The target was the arginine--tRNA ligase of an Akkermansiaceae bacterium, possibly just one domain of this enzyme, which attaches arginine to its tRNA. The site was a largely helical surface bordered by loops.

Target sequence: MLALQGDTAPYLQYSHVRIRSIFRKLDAPFDATAAGIHLNEAAEIHLVRLIVRFGEILPTILEDHRPNLLANYVLELARAFHSYFEACPVLKAEEPIRSSRLALCELTARTLKQGLHLLGIDVPERM

Starting binder, a 92-residue minibinder: SKLFKKIAESEFDENADLLFKVMASFFKKAFKEYKKDKKNGKASDKNVKKYISYMQLALKQMLKITSNVSSESFRKGFRKIIRLFLEFLKER

Co-folded model of the target and the binder:
Amino acid sequence: MLALQGDTAPYLQYSHVRIRSIFRKLDAPFDATAAGIHLNEAAEIHLVRLIVRFGEILPTILEDHRPNLLANYVLELARAFHSYFEACPVLKAEEPIRSSRLALCELTARTLKQGLHLLGIDVPERM
Amino acid sequence: SKLFKKIAESEFDENADLLFKVMASFFKKAFKEYKKDKKNGKASDKNVKKYISYMQLALKQMLKITSNVSSESFRKGFRKIIRLFLEFLKER
Repeated sequence: MLALQGDTAPYLQYSHVRIRSIFRKLDAPFDATAAGIHLNEAAEIHLVRLIVRFGEILPTILEDHRPNLLANYVLELARAFHSYFEACPVLKAEEPIRSSRLALCELTARTLKQGLHLLGIDVPERM
Repeated sequence: SKLFKKIAESEFDENADLLFKVMASFFKKAFKEYKKDKKNGKASDKNVKKYISYMQLALKQMLKITSNVSSESFRKGFRKIIRLFLEFLKER
């Protein structure tokens, strides 16, 4: 029973699908848990700050019944990912940066999916 | 409250490992940038507040992960981060 305005839900679903498409371009499965994390660029730091904030926002939303805050967070996260992806080449980067950036992509996708699931929005593999 | 518990339990092991690594790296980056700015005479009150807020955010969220994980590896990592933050506070 969560109200999302206009085209927001399709945009968020598309954002998750876009991230998963990066992994479909890989020749082999990627193990994010094996990657070292290197935060060199401002866009990487901004994205991670938002990911870390997820655990801060959830208790407030559920205790105070504020699903609009969750929707706003998920939208902000999707926008931060788009900025990150534009500023920080992923597949073209050299190791160990490439693996670090793929790990950030994976964590973003997981966080987006988790937030959308809590909002009652199914997340397709393809659009 | 039940919803939080369900979410934490269902995605606990996979998310906890990756989240912890990312949060620890975020903390360490903030710590290094603060020390670098202070050495170069660029540590303003605004920058100090920013780096403190980043470290506090990371610590708070790592605490949530550690309390939900019985792994000694995660607990050792968290204790190391706590030590760094206490060192930062002593240097202020």

All structures and binding outcomes here were in silico predictions, with designs judged by a model's interface score. The binder met the target mainly through its first helix, with help from its second. Each variant was made from the running best and compared with it.

In p.Val22Ile, the substitution replaced a first-helix valine that sat among target Ile37, Val48, Leu104 and Leu107. It was predicted to be severely damaging. The model could not place the variant reliably, suggesting that this hydrophobic pocket had no room for even one more carbon.

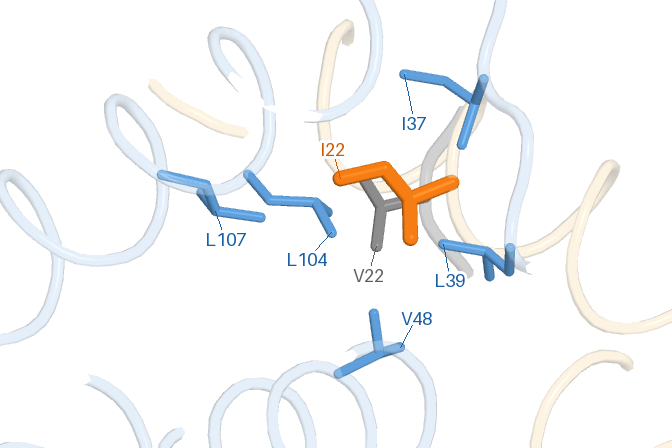
p.Val22Ile by target Ile37, Val48, Leu104 and Leu107, with the old side chain gray, the new one orange and target residues blue. These views use one predicted model apiece and draw its polar contacts as dashes; the text goes by what most predictions agree on, which may be fewer bonds.

One turn along, p.Ser25Met changed a small residue resting against target Ile37. Predicted affinity was far lower. No dependable binding geometry emerged, perhaps because methionine was too long to fit between the helix and the target's loop.

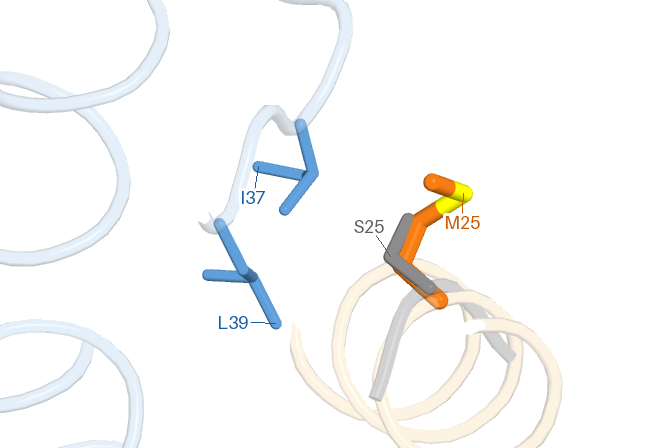
p.Ser25Met beside target Ile37 and Leu39.

Next door, p.Phe26Trp altered a ring that lay against target Leu39, Val48 and Arg49. The variant scored far below the running best. Its placement became uncertain, so aromatic character alone seemed insufficient, and the larger indole may have crowded the site.

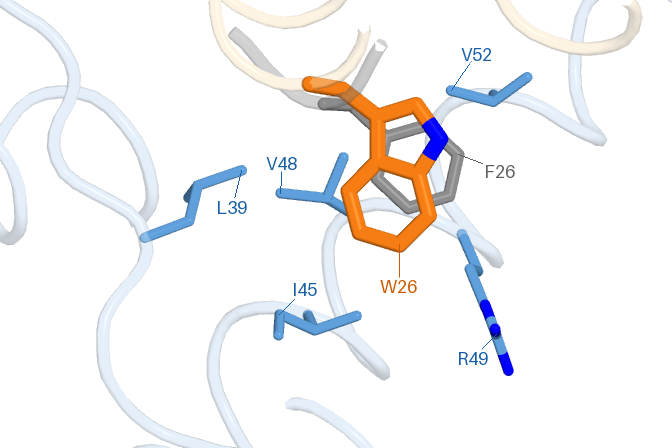
p.Phe26Trp near target Leu39, Val48 and Arg49.

The substitution p.Asp17Ser shortened a first-helix side chain that touched target Thr33. It was predicted to be tolerated, with essentially no change. Serine made no lasting contact, which implied that the original one contributed little. The running best was kept.

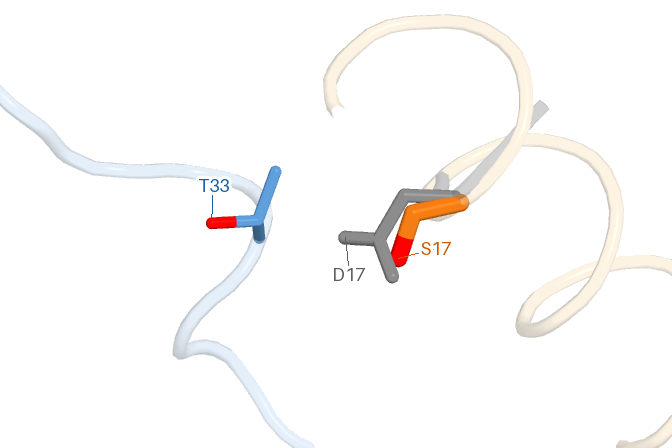
p.Asp17Ser beside target Thr33.

With p.Ser25Asp, an acid took the place of the serine against target Ile37. The predicted effect was strongly negative. No reliable complex was modelled; added bulk and a charge beside a hydrophobic side chain were both plausible causes.

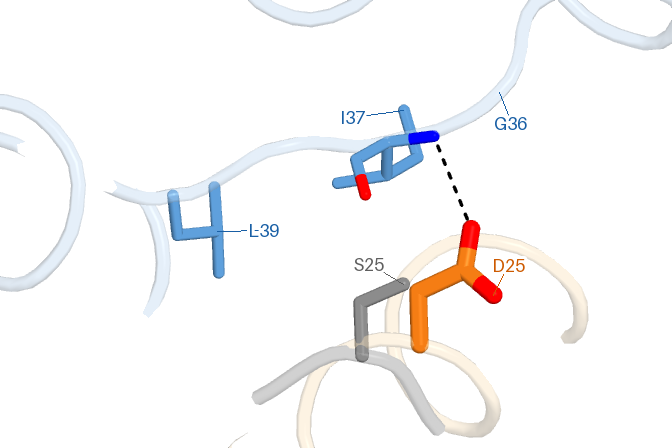
p.Ser25Asp near target Gly36, Ile37 and Leu39.

The pair p.Ile7Val and p.Leu18Ala trimmed two first-helix residues. Binder Ile7 had only grazed target Leu118, while binder Leu18 lay against target Ala32, Glu106 and Leu107. This variant was far inferior by the score and had no settled position on the target. Losing the leucine's packing seemed the likelier cause, but neither substitution was tried alone.

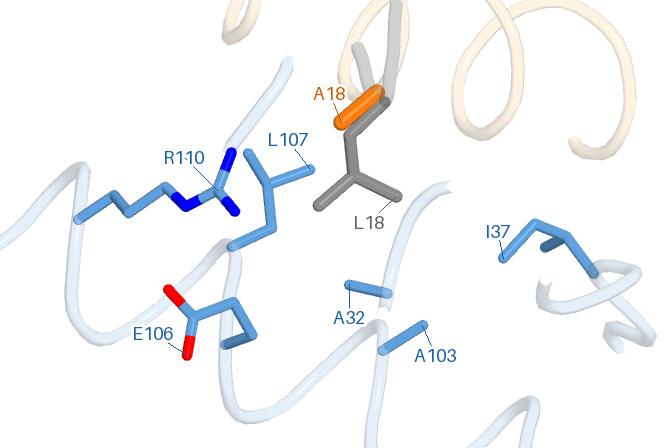
p.Leu18Ala near target Ala32, Glu106 and Leu107, with the two designs superposed.

On the second helix, p.Gln61His was combined with p.Lys64Ser. The glutamine had touched target Val52 and Gly55, and the lysine had hydrogen-bonded to that glycine's backbone. Predicted affinity fell steeply, and the binding mode became unclear. Serine was probably too short to keep the bond, and histidine may have fitted poorly, but their effects could not be separated.

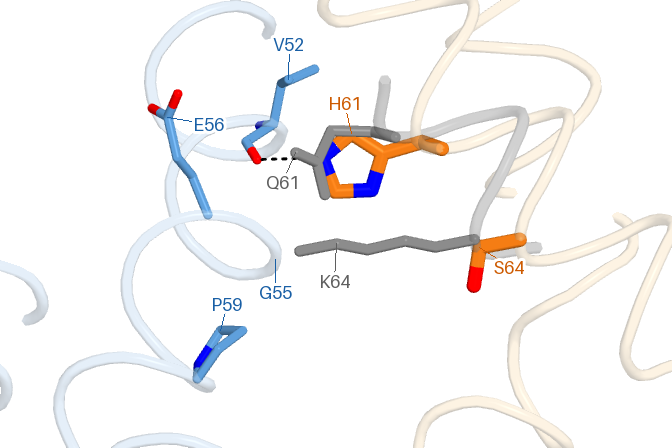
p.Gln61His and p.Lys64Ser near target Val52, Gly55, Glu56 and Pro59.

Back on the first helix, p.Ser10Lys changed a residue with no consistent target contact. It was predicted to be advantageous and became the running best. The lysine made no consistent contact either, and binder Asp17 lost its packing on target Thr33, so the contacts did not explain the gain. Lysine's greater helix propensity was one possibility.

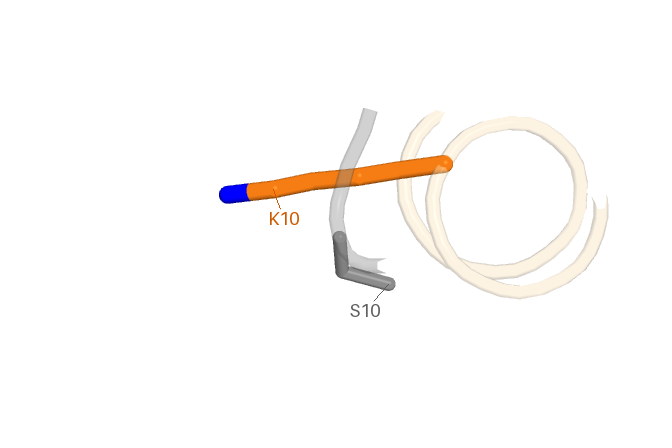
p.Ser10Lys, with the two designs superposed and no target residue near enough to draw.

The next variant joined p.Lys5Glu, at a residue touching target Leu62, with p.Leu18Phe, at the leucine against target Ala32, Glu106 and Leu107. It scored far below the running best and could not be positioned with confidence. The ring may have been too bulky, although the charge reversal could also have been responsible.

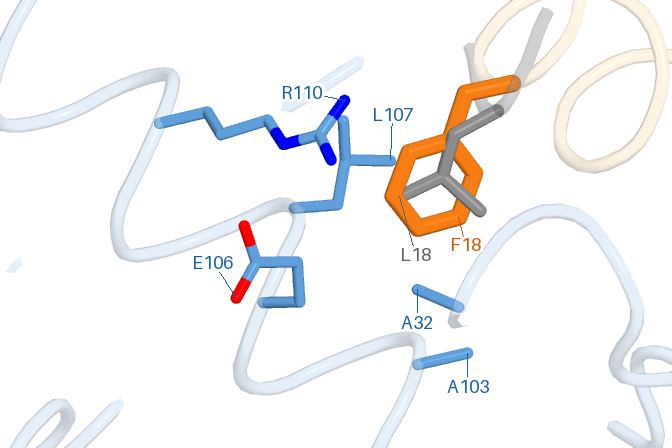
p.Leu18Phe near target Ala32, Glu106 and Leu107.

In p.Phe26Lys, a flexible, basic chain replaced the ring on target Leu39, Val48 and Arg49. The predicted effect was heavily negative. With no trustworthy complex to inspect, the likely explanation was lost ring packing, perhaps worsened by a positive charge near the target's arginine.

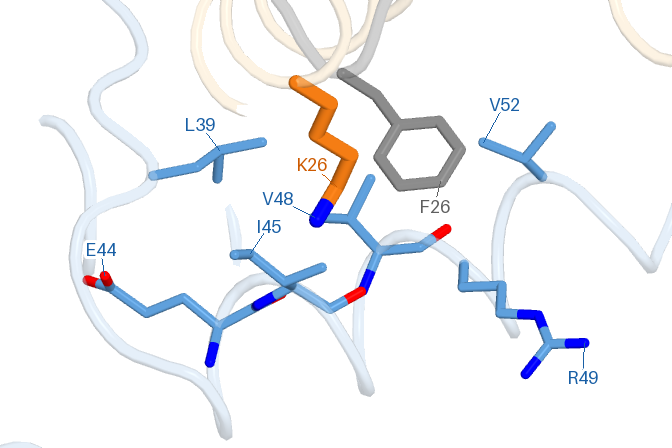
p.Phe26Lys near target Leu39, Val48 and Arg49, with the two designs superposed.

The opposite charge came with p.Phe26Asp, at the same ring beside target Arg49. Predicted affinity was much lower, and the model again found no convincing arrangement. Any attraction to the arginine apparently could not replace the hydrophobic contact.

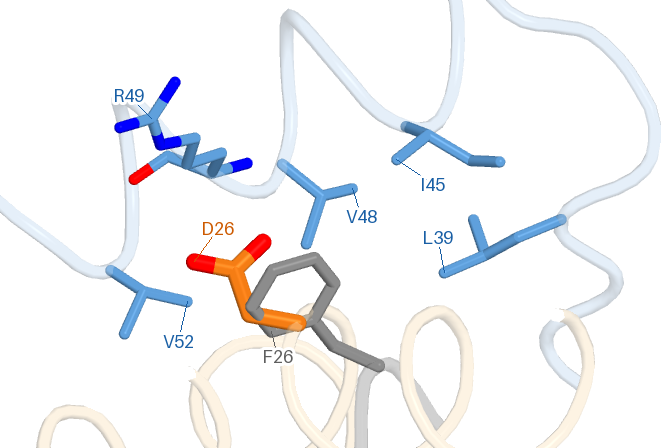
p.Phe26Asp near target Leu39, Val48 and Arg49, with the two designs superposed.

The substitutions p.Phe4Tyr and p.Leu57Glu spanned both helices. Binder Phe4 had rested on target Leu62 and Leu118, and binder Leu57 on target Val52. Together they were predicted to be highly damaging, leaving the binder's position unresolved. Each put a polar group at a nonpolar contact, so either could have been the cause.

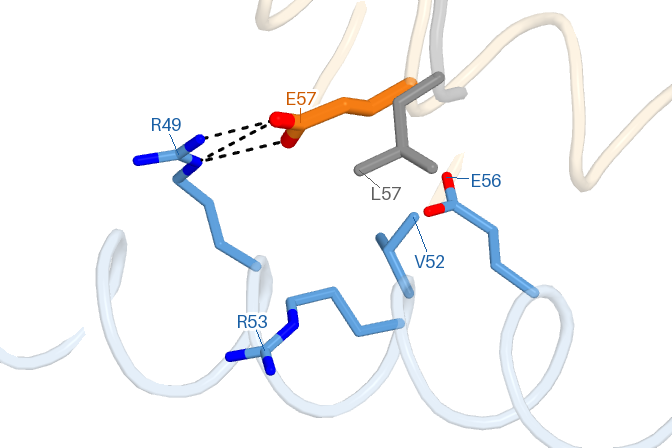
p.Leu57Glu near target Arg49, Val52, Arg53 and Glu56.

With p.Ser25Asn, the serine against target Ile37 became a neutral amide. The variant was far inferior by the score and lacked a well-defined complex. Methionine, aspartate and asparagine differed in chemistry but were all larger than serine, which pointed to limited space.

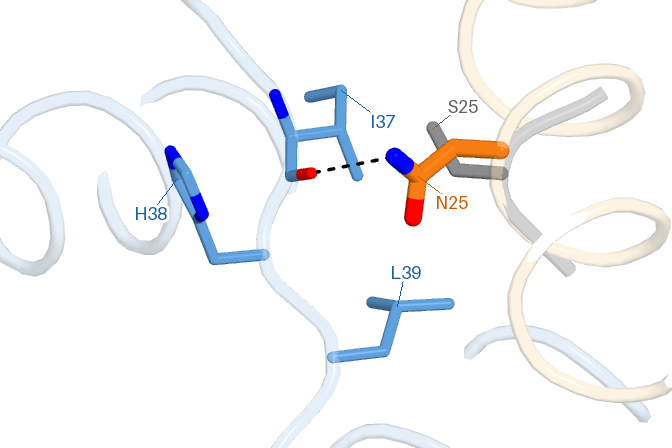
p.Ser25Asn near target Ile37, His38 and Leu39.

The substitution p.Lys21Ser replaced a first-helix lysine that hydrogen-bonded to the backbone of target Ala32, Thr33 and Ala35 and lay against Thr33 and Ile37. Predicted affinity dropped sharply. The variant could not be placed reliably, probably because serine could not reach the carbonyls at this helix end, which suited a long, positively charged donor.

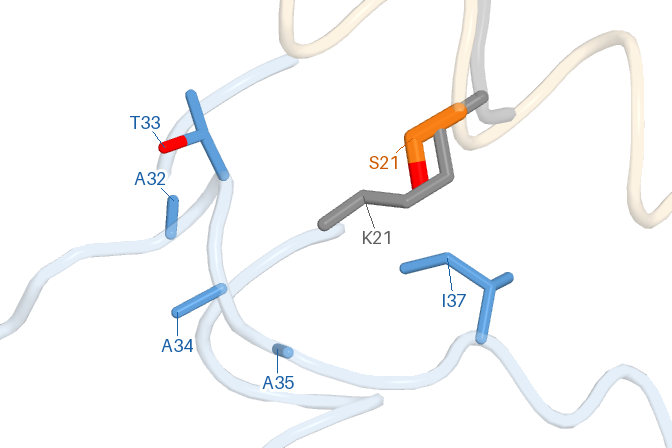
p.Lys21Ser near target Ala32, Thr33, Ala35 and Ile37.

In p.Phe26Asn, an amide replaced the ring against target Leu39, Val48 and Arg49. This scored far below the running best, with no credible binding mode. As larger, charged and neutral polar replacements had all fared badly, the site appeared to need both phenylalanine's size and its hydrophobicity.

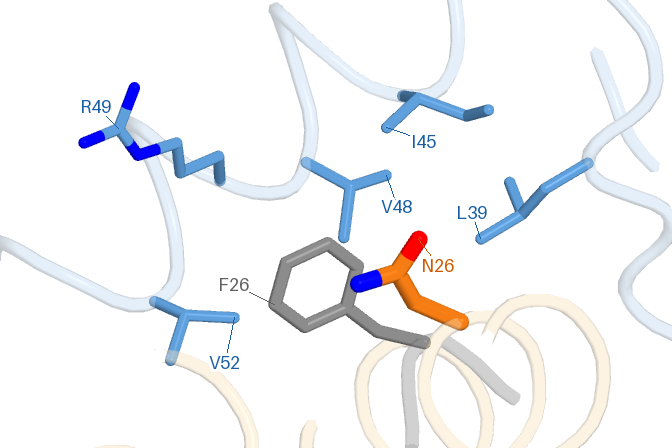
p.Phe26Asn near target Leu39, Val48 and Arg49, with the two designs superposed.

The next variant combined p.Asp17Glu and p.Ser25Ala. The aspartate by then only brushed target Thr33, and the serine still rested on target Ile37. The predicted effect was positive, and both were carried forward. Binder Glu17 packed against target Thr33 and binder Ala25 against target Ile37 and Leu39, while binder Phe4 lost contact with target Leu62. A small nonpolar residue fitted the idea of a tight space at position 25, and both new residues generally favor helices, but neither could be credited alone.

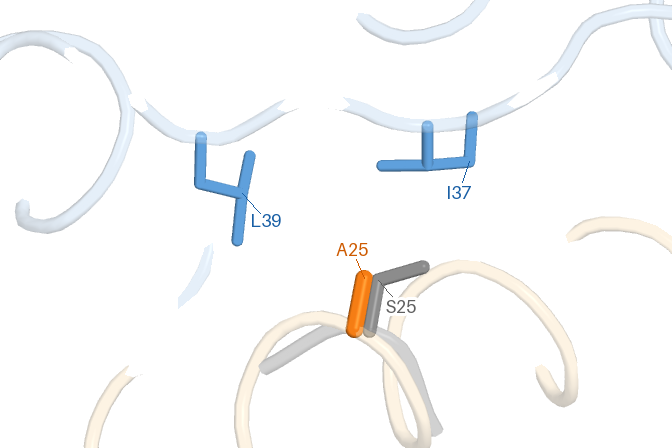
p.Ser25Ala beside target Ile37 and Leu39.

Further along the first helix, p.Lys29Tyr replaced a lysine that hydrogen-bonded to the backbone of target Leu39 and touched Leu39 and Ile45. It was superior by the score and became the running best. The tyrosine kept only the contact with target Ile45, while binder Leu18 picked up one with target Glu106. A ring may have covered the isoleucine well enough to outweigh the lost bond, though the contacts alone did not establish this.

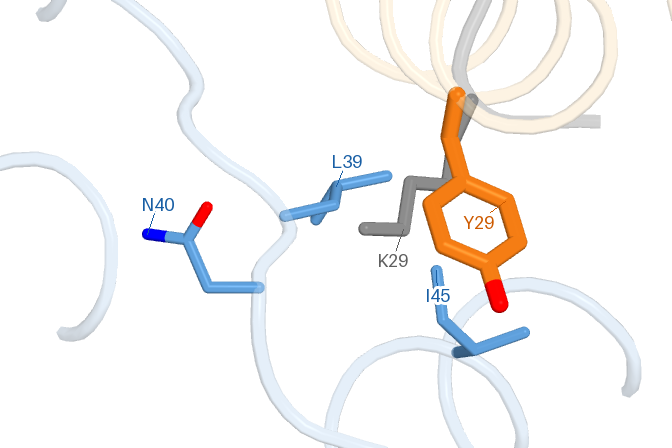
p.Lys29Tyr near target Leu39, Asn40 and Ile45.

The substitution p.Asn15Tyr changed a first-helix residue that touched and hydrogen-bonded to target Arg110. Predicted affinity was about the same, and it was not adopted. The tyrosine lay against target Leu107, Arg110 and Thr111 and hydrogen-bonded to Thr111. Target Arg110 gained a salt bridge with binder Glu14 and a hydrogen bond to the backbone of binder Glu11, and binder Lys21 bonded to the backbone of target Ala32. Why these additions brought no gain was unclear, though they may merely have offset the asparagine's lost bond.

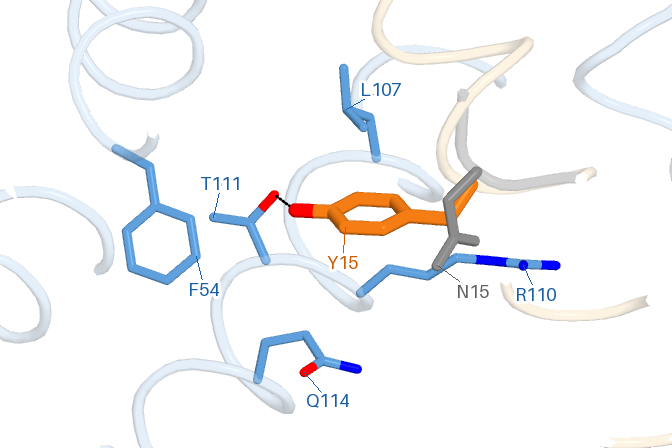
p.Asn15Tyr near target Leu107, Arg110 and Thr111.

One turn earlier, p.Glu11Phe replaced a glutamate that had touched target Gln114 at the start but had no stable contact in the running best. It was predicted to be strongly advantageous and was kept. The ring settled against target Phe54, Arg110, Thr111 and Gln114. Binder Phe4 and Ile7 now packed on target Leu118 and binder Ala8 on target Leu58, while binder Leu18 lost target Glu106. The ring probably filled an underused, partly nonpolar patch and helped seat the start of the helix.

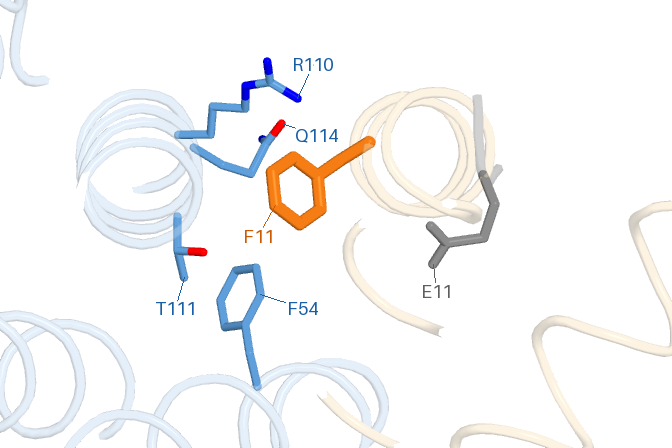
p.Glu11Phe by target Phe54, Arg110, Thr111 and Gln114, with the two designs superposed.

That variant was the best overall, carrying p.Ser10Lys, p.Glu11Phe, p.Asp17Glu, p.Ser25Ala and p.Lys29Tyr. It scored far above the starting design, and its interface was modelled with confidence.

Final binder: SKLFKKIAEKFFDENAELLFKVMAAFFKYAFKEYKKDKKNGKASDKNVKKYISYMQLALKQMLKITSNVSSESFRKGFRKIIRLFLEFLKER

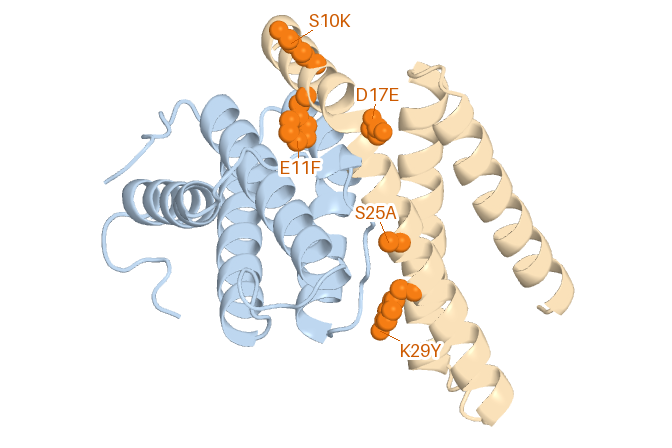
The final complex, with the target pale blue, the binder pale orange and the side chains that differed from the start as orange spheres.

The predictions favored a helix presenting closely fitted hydrophobic side chains along the site. The clearest preferences were binder Phe11 against target Phe54 and Thr111, binder Val22 among target Ile37, Val48, Leu104 and Leu107, and binder Phe26 on target Val48 and Arg49. They also favored a small residue at binder position 25, tyrosine at 29 over target Ile45, and a lysine at 21 reaching the target backbone at Thr33 and Ala35. Lysine at binder position 10 helped without steady contact, while 15 and 17 allowed some variation.

Binder Phe4, Leu18, Leu57, Gln61 and Lys64 looked worth keeping, though they were changed only in double substitutions. Binder Phe12, Leu19, Met23 and Tyr54 also packed against the target but went untested. The predictions argued against extra bulk at binder positions 22, 25 and 26, a polar or charged residue at 26, and a short side chain at 21.